Nanobody variants against a Bacillales receiver domain protein

The target is the cyclic-phosphate processing Receiver domain-containing protein from Bacillales.

Target sequence: MEQRNIFLDDVRPSPDDHILVTTAEDCMLLLKENLPVYHLSLDHDLGSKHTNGFEVVLFLLKNKTFPKRITIHSANAPAGKKMYNHLIDAKRAGVLPAHVKVFHRPLPIRFP

Starting nanobody, numbered sequentially along the chain: QVQLVESGGGLVQPGGSLRLSCAASGFTFSEHAMIWVRQAPGKGPEWIAYIYEDVPIFRDDSTKGRFTISRDNAKNTLYLQMTSLKPEDTALYYCARIGGGEGGYAYRGPGTQVTVSS

Predicted starting complex, target first:
Amino acid sequence: MEQRNIFLDDVRPSPDDHILVTTAEDCMLLLKENLPVYHLSLDHDLGSKHTNGFEVVLFLLKNKTFPKRITIHSANAPAGKKMYNHLIDAKRAGVLPAHVKVFHRPLPIRFP
Amino acid sequence: QVQLVESGGGLVQPGGSLRLSCAASGFTFSEHAMIWVRQAPGKGPEWIAYIYEDVPIFRDDSTKGRFTISRDNAKNTLYLQMTSLKPEDTALYYCARIGGGEGGYAYRGPGTQVTVSS
């Protein structure tokens, strides 16, 4: 079964197997589509004063739209850790389903 | 020290309403997600409604239409307004702070009993 991978970042290029979105709004529009998402990788800082990657985290929980894997890849360590901790806490509370895997990978994304 | 104390429970007839309160102290209330959880006799805990900042999230649509979660950060208080109460809503209701690293509901209050009966 084909599944989509989504990479939200306004600066870095996506991995080859990920759809690049550069705004939280476009990410949420893509997540509203009726196609399964395997991996969602989120940055926090998106160049907007009004929306950031945390808005996508709240959207996932509110709309019960759960990728199988969620990675927080933000280089902004305090904001990235806040997003990661929020998802982990939601999972422990049963708000995020137990089968969803959450990763904090703030390592630089490198390209050859 | 983190402290959460619930109030507002009681005995109510089907179709009735109750407002539960959760008074919080010992942490920066406004910075944390809060959750209402209920536990009926002989059953595991069941989260009902979650709030982060002013964004409410409900576990299912049936409680979403009857229950409202809110917070007053100036008073360090979390609320659950319940309407159209049914016998299956009978449970111990407690609030919890999301986080704290000890497991799902490590920082929770003792709860307030809600009994819906004729």

Every structure here is computed, and every effect on binding comes from how a structure prediction model scores the interface, not from measurement.

With the starting nanobody as the baseline, what do the CDR3 replacements I98P and G104P do together?

Prediction: The variant is superior by the score. Binder I98 rests against target D89, and proline keeps that contact while adding target A93. Position 104 only grazes target R92 and A93, before and after. Elsewhere, binder V55 gains contact with target L58. Prolines restrict the backbone and may hold CDR3 in a suitable shape, though this comparison cannot credit either one alone. Both are carried forward as the new baseline.

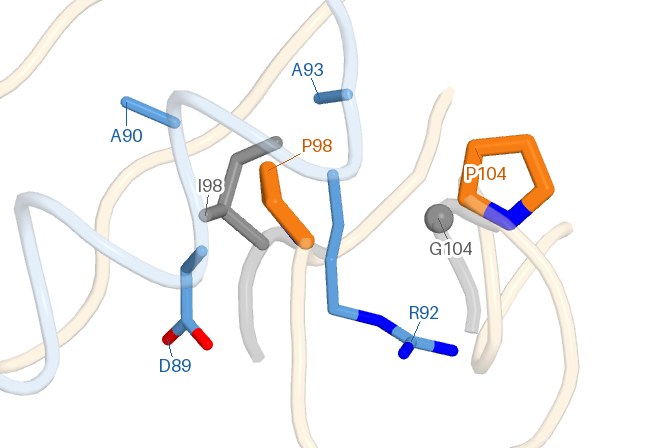
I98P and G104P, with old side chains in gray, new ones in orange, and target D89, A90, R92 and A93 in blue. Each close-up shows one of several predicted models, with close polar atoms joined by dashes; the text follows the consensus of the predictions, so the two can differ.

How does the design fare with R59D in CDR2 and G103Y in CDR3?

Prediction: This pair is predicted to be very harmful, and the baseline stays. Binder R59 lightly brushes target K64, while binder G103 has no consistent partner. The variant cannot be placed reliably on the target, so its contacts are unknown. Either the charge reversal or the exchange of a flexible glycine for a large ring could be responsible.

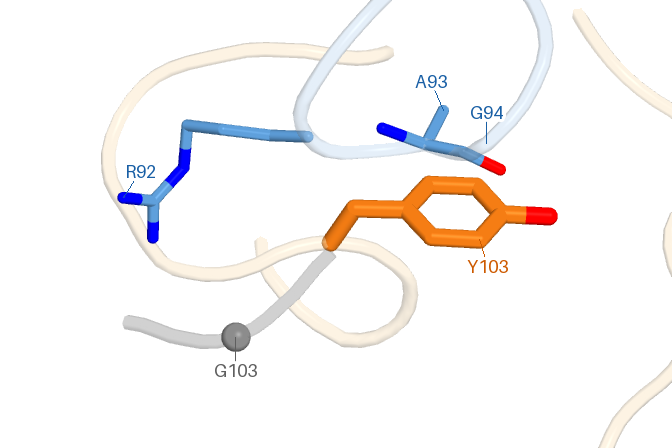
G103Y, overlaid on the earlier pose, with target R92, A93 and G94.

What is the effect of A33P in CDR1?

Prediction: It is predicted to be harmless, with no clear gain, and is not kept. Alanine and proline both make only glancing contact with target H86. This position appears to have room for either compact side chain without contributing much to the interface.

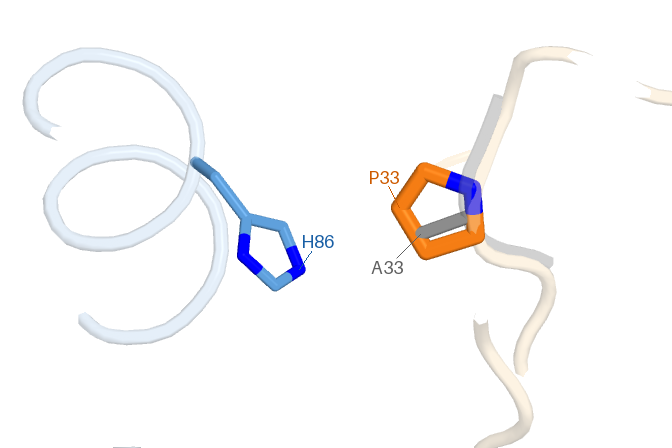
A33P beside target H86.

What happens with P104L in CDR3?

Prediction: By the score, the variant is inferior, so P104 stays. Proline only skims target R92 and A93, whereas leucine settles against both. The added contact does not explain the decline. A larger side chain may carry a cost in loop shape or fit, and closer contact need not mean a better design.

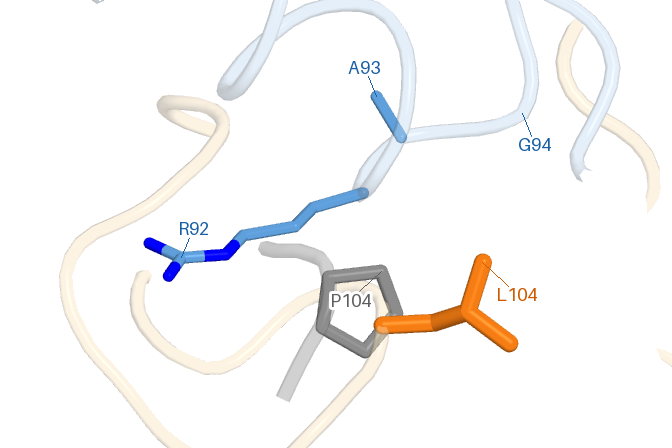
P104L with target R92, A93 and G94.

How does Y52E, in CDR2, compare with the baseline?

Prediction: The two are about level by the score, and the baseline is unchanged. Binder Y52 lies against target F54, L58 and H86 and hydrogen bonds to H86, and glutamate preserves all of this. The backbone of binder E31 also gains a hydrogen bond to target H86, binder Y50 meets target A90, and binder E53 meets target F54. These additions bring no net benefit, but the aromatic ring at 52 appears dispensable.

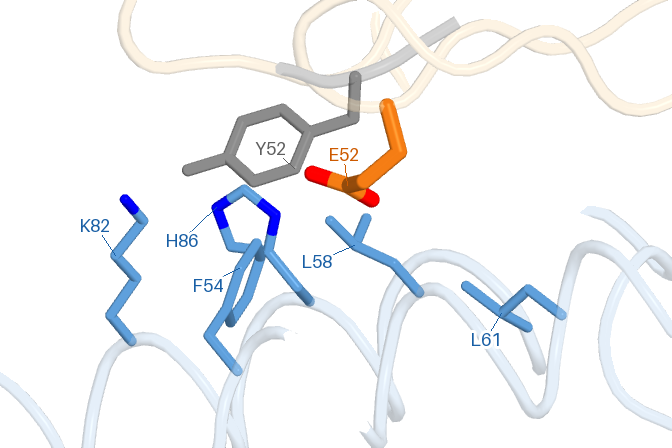
Y52E among target F54, L58, L61, K82 and H86.

What follows from combining P56Q in CDR2 with E102Y in CDR3?

Prediction: The combination is predicted to be harmless, and neither replacement is adopted. Position 56 stays in faint contact with target K62, and position 102 finds no lasting partner as either residue. Binder V55 loses its contact with target L58 without an evident net cost. Both replaced positions lie at the margins of the interface, which probably explains the tolerance.

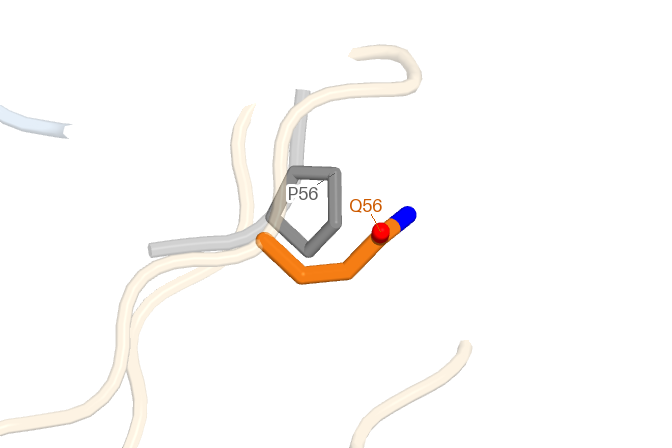
P56Q, with no target residue near enough to be drawn.

What do E53G in CDR2 and P104G in CDR3 do together?

Prediction: The score is about the same, and the baseline holds. Position 53 has no stable target contact as glutamate or glycine. Glycine at 104 brushes target D89 as well as R92 and A93, while binder Y105 loses its hydrogen bond to the backbone of target A93. In this baseline, neither removed side chain seems essential.

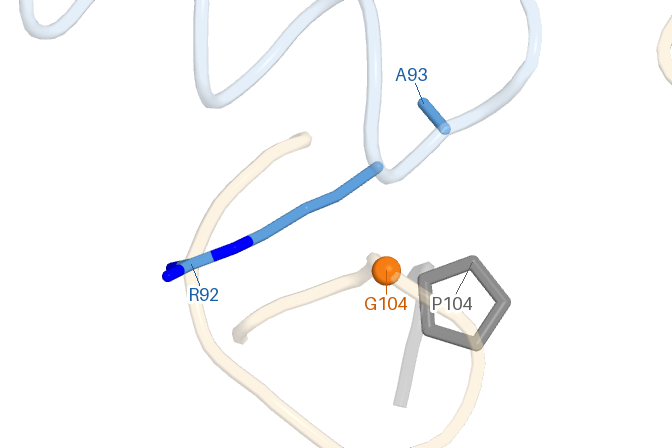
P104G near target R92 and A93.

How does the CDR2 replacement I57V fare?

Prediction: It is predicted to be harmless, though it is not carried forward. Valine is one carbon smaller than isoleucine but still sits against target L61 and K62. Both residues are hydrophobic and branch close to the backbone, which plausibly suits a surface made of a leucine and the hydrocarbon stem of a lysine.

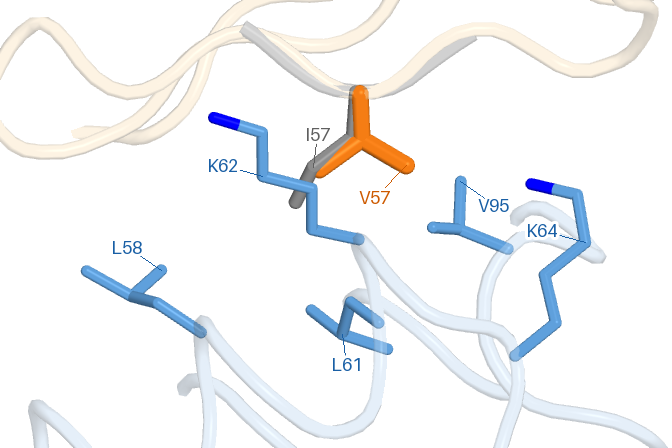
I57V with target L58, L61, K62, K64 and V95.

What is the result of P56V and R59F, both in CDR2?

Prediction: The variant is far inferior by the score and is dropped. In the baseline, binder P56 and R59 only graze target K62 and K64, respectively. With the replacements, the model finds no dependable binding arrangement. Such light contacts do not explain so large a loss. R59 is also replaced in the unfavorable R59D and G103Y pair, which casts suspicion on that position without isolating it.

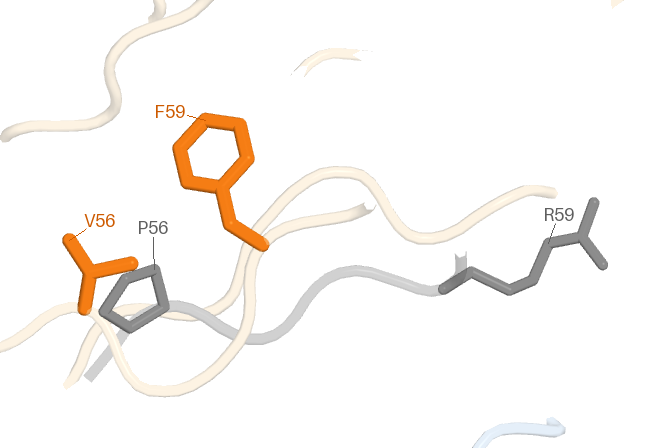
P56V and R59F, with no target residue within drawing distance.

What happens when Y52T and I57Q are combined in CDR2?

Prediction: Together they are predicted to be very harmful, and neither is kept. Binder Y52 engages target F54, L58 and H86, and binder I57 covers target L61 and K62, but the variant's placement is too uncertain to assign contacts. Threonine may be too short to reach what tyrosine and glutamate reach, or glutamine too polar for a spot that accepts isoleucine and valine.

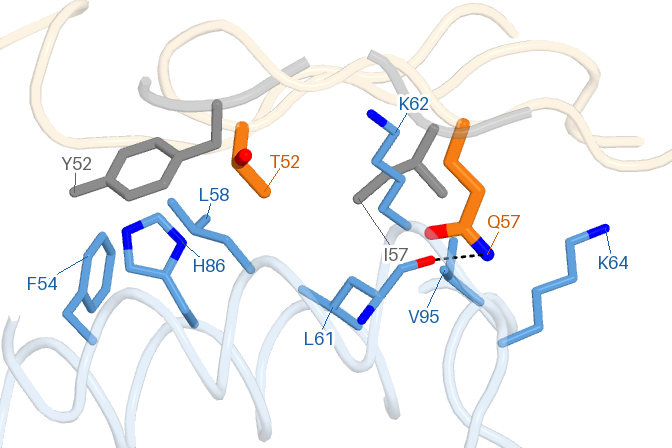
Y52T and I57Q with target F54, L58, L61, K62, K64, H86 and V95.

What does Y52K do in CDR2?

Prediction: This replacement is predicted to be helpful. Lysine gives up tyrosine's contacts with target F54 and L58 and its hydrogen bond to H86, but still lies against H86 and forms a salt bridge with target D89. That charge pairing, which neither tyrosine nor glutamate can offer, is a likely source of the gain.

The surrounding interface also shifts. Binder Y50 gains a hydrogen bond to the backbone of target A90 and contacts with A90 and A93. Binder W47 loses its hydrogen bond and packing with target G94, and binder Y105 no longer presses against target A93, though it still bonds to that backbone. Y52K joins the two prolines in the new baseline.

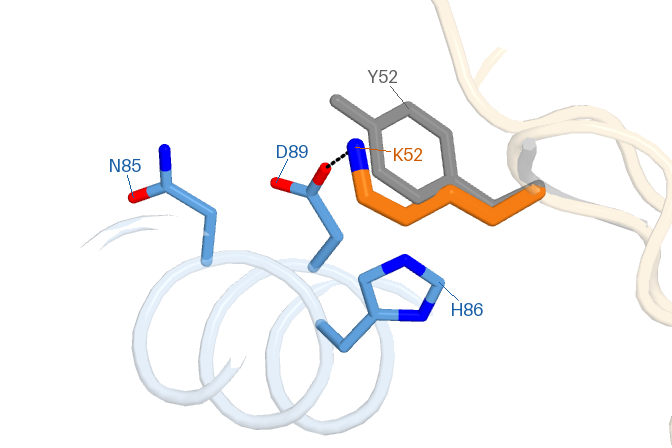
Y52K with target N85, H86 and D89, the old binder overlaid on the new pose.

With K52 in place, what is the effect of E53G in CDR2?

Prediction: The variant is far inferior by the score, so E53 stays. In this baseline, binder E53 forms a salt bridge with target K82 and both touches and hydrogen bonds to target H86. Glycine has no side chain to do this, and no reliable complex emerges. The same replacement, paired with P104G, is harmless in the Y52 background, where E53 has no steady partner. A position's importance can evidently change when its neighbor changes.

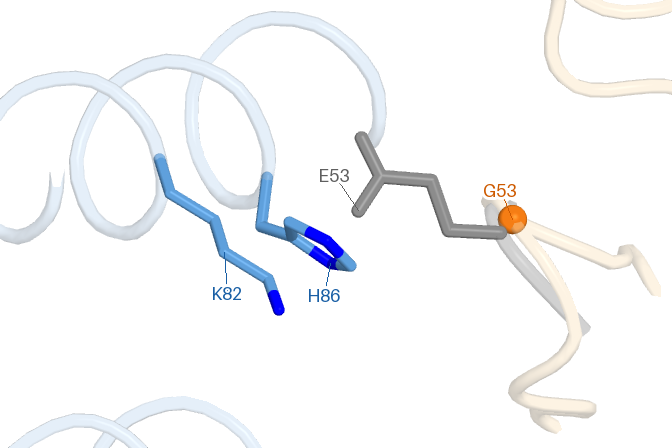
E53G, overlaid on the earlier pose, with target K82 and H86.

How does E53I fare at the same position?

Prediction: It is predicted to be very harmful and is set aside. Isoleucine supplies bulk, but it can neither pair with the charge of target K82 nor hydrogen bond to target H86 through its side chain, and the binder's position becomes uncertain. Taken with glycine, this suggests that the site needs glutamate's polar chemistry more than simple filling.

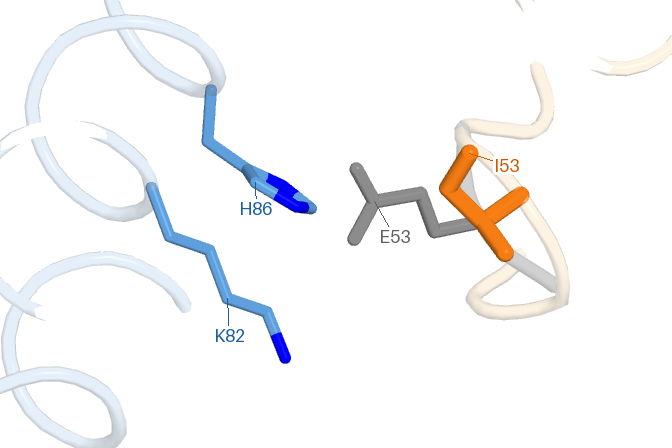
E53I, superimposed on the earlier pose, beside target K82 and H86.

What comes of V55L in CDR2?

Prediction: Leucine is inferior by the score, and valine is retained. Binder V55 rests on target L58, whereas leucine meets target F54 instead. Hydrogen bonds are also lost between binder E53 and target H86, and between binder Y105 and the backbone of target A93. The longer side chain may nudge the binder out of alignment, even though it is also hydrophobic.

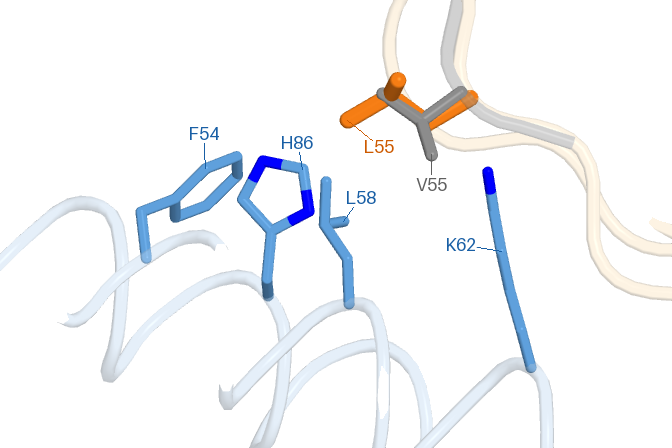
V55L among target F54, L58, K62 and H86.

How does a variant with Y50F and R59Q in CDR2 compare?

Prediction: The score puts it far below the baseline, which stands. Binder Y50 hydrogen bonds to the backbone of target A90 and nestles against A90, A93 and V95, while binder R59 just reaches target K64. The variant has no trustworthy placement. Phenylalanine lacks tyrosine's hydroxyl, so a lost hydrogen bond is a plausible cause. However, every pair that replaces R59 fares very poorly, so the loss cannot be assigned to Y50F.

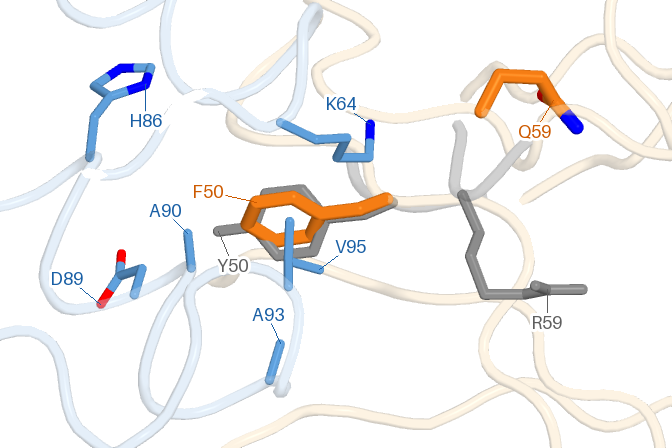
Y50F and R59Q, overlaid on the earlier pose, with target K64, H86, D89, A90, A93 and V95.

What is the effect of V55E in CDR2?

Prediction: The replacement is predicted to be very harmful and is not adopted. Valine offers a small hydrophobic surface to target L58, and with glutamate the model cannot settle on a complex. Burying a charge beside leucine is generally costly. Since V55L is also unfavorable, both size and polarity probably matter here.

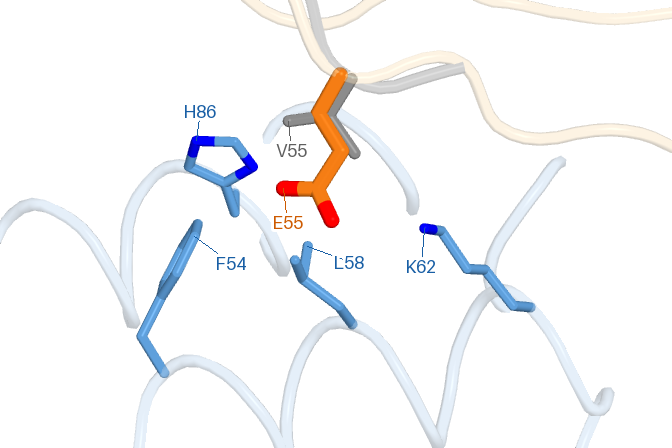
V55E, superimposed on the earlier pose, with target F54, L58, K62 and H86.

What does the CDR3 replacement P104G do on its own?

Prediction: It is predicted to be harmless, and the baseline keeps P104. Proline has only marginal contact with target R92, and glycine has no consistent contact at all. This proline therefore looks dispensable. That hints that I98P is the more useful of the two proline replacements, although the comparison is made with K52 present.

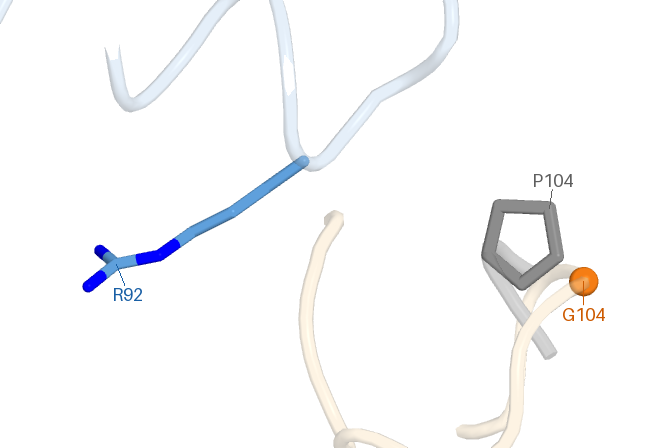
P104G near target R92.

What happens with I35L in CDR1 and Y105R in CDR3?

Prediction: By the score this variant is far inferior, and it is discarded. Binder I35 lightly touches target A93 and V95, and leucine makes firmer contact with A93. Binder Y105 hydrogen bonds to the backbone of target A93, while arginine finds no steady partner. Losing the tyrosine may be the cause, but the replacements are not separated, and the same bond disappears harmlessly in the E53G and P104G variant.

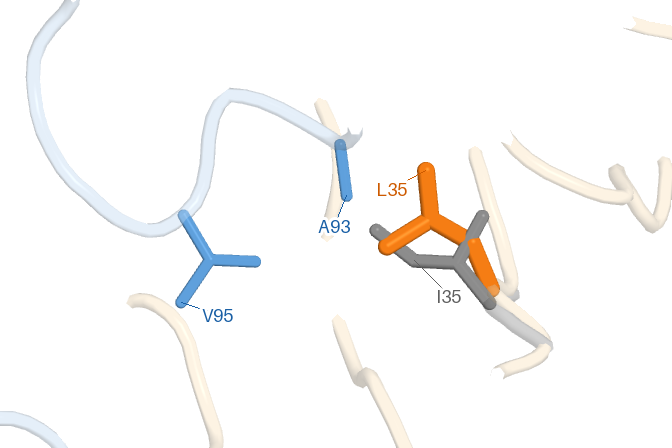
I35L with target A93 and V95.

How does the design respond to I57M in CDR2?

Prediction: Methionine is predicted to be very harmful, so I57 remains. Isoleucine fits against target L61, K62 and V95, whereas the variant cannot be positioned with confidence. Hydrophobicity alone seems insufficient. Given that valine is tolerated in an earlier baseline, the site probably prefers a compact, branched side chain to a long, flexible one.

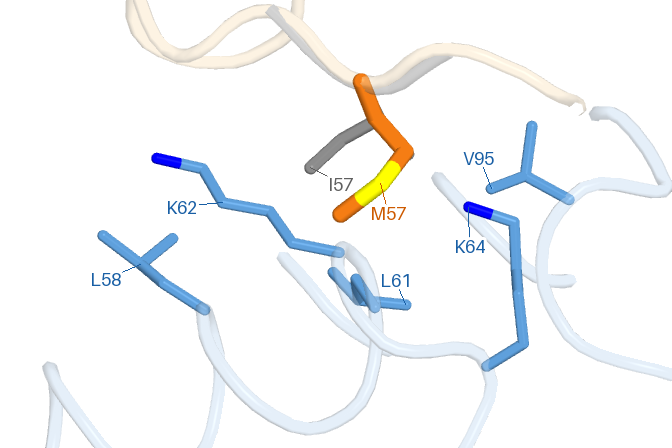
I57M, overlaid on the earlier pose, with target L58, L61, K62, K64 and V95.

The best design overall carries Y52K, I98P and G104P. It is far superior to the starting nanobody by the score, and its interface is predicted with confidence.

Final sequence: QVQLVESGGGLVQPGGSLRLSCAASGFTFSEHAMIWVRQAPGKGPEWIAYIKEDVPIFRDDSTKGRFTISRDNAKNTLYLQMTSLKPEDTALYYCARPGGGEGPYAYRGPGTQVTVSS

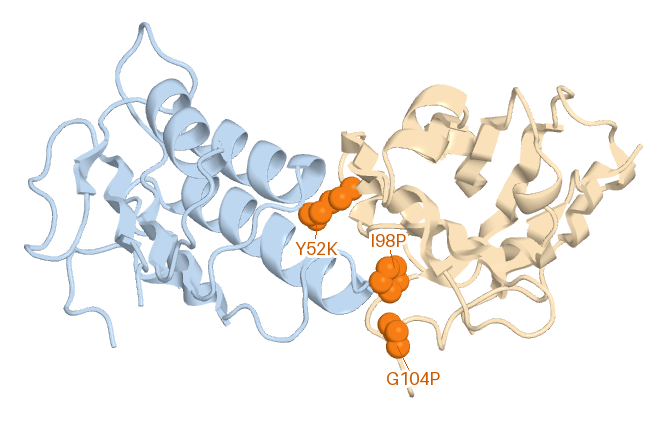
The whole final complex, with the target in pale blue, the binder in pale orange and side chains that differ from the start as orange spheres.

For this target, the predictions favor an interface carried mainly by CDR2. Its polar part uses complementary charges: lysine at binder position 52 for target D89, and glutamate at 53 for target K82 and H86. Its hydrophobic part uses compact, branched side chains: valine at 55 for target L58, and isoleucine at 57 for target L61, K62 and V95. Around these, binder Y50 and Y105 hydrogen bond to the target backbone at A90 and A93, respectively, and the backbone of binder F58 bonds to target K64. Binder P98 rests on target A93, and framework W47 on target V95.

The predictions argue against removing the glutamate at 53 once K52 is present, placing longer or charged side chains at 55, and using methionine at 57 or leucine at 104. They also favor keeping binder Y50, R59 and Y105, though that evidence comes only from paired replacements. Binder positions 33, 56 and 102 accept some changes without predicted benefit, but tolerance seen in one baseline needs checking again whenever the interface shifts.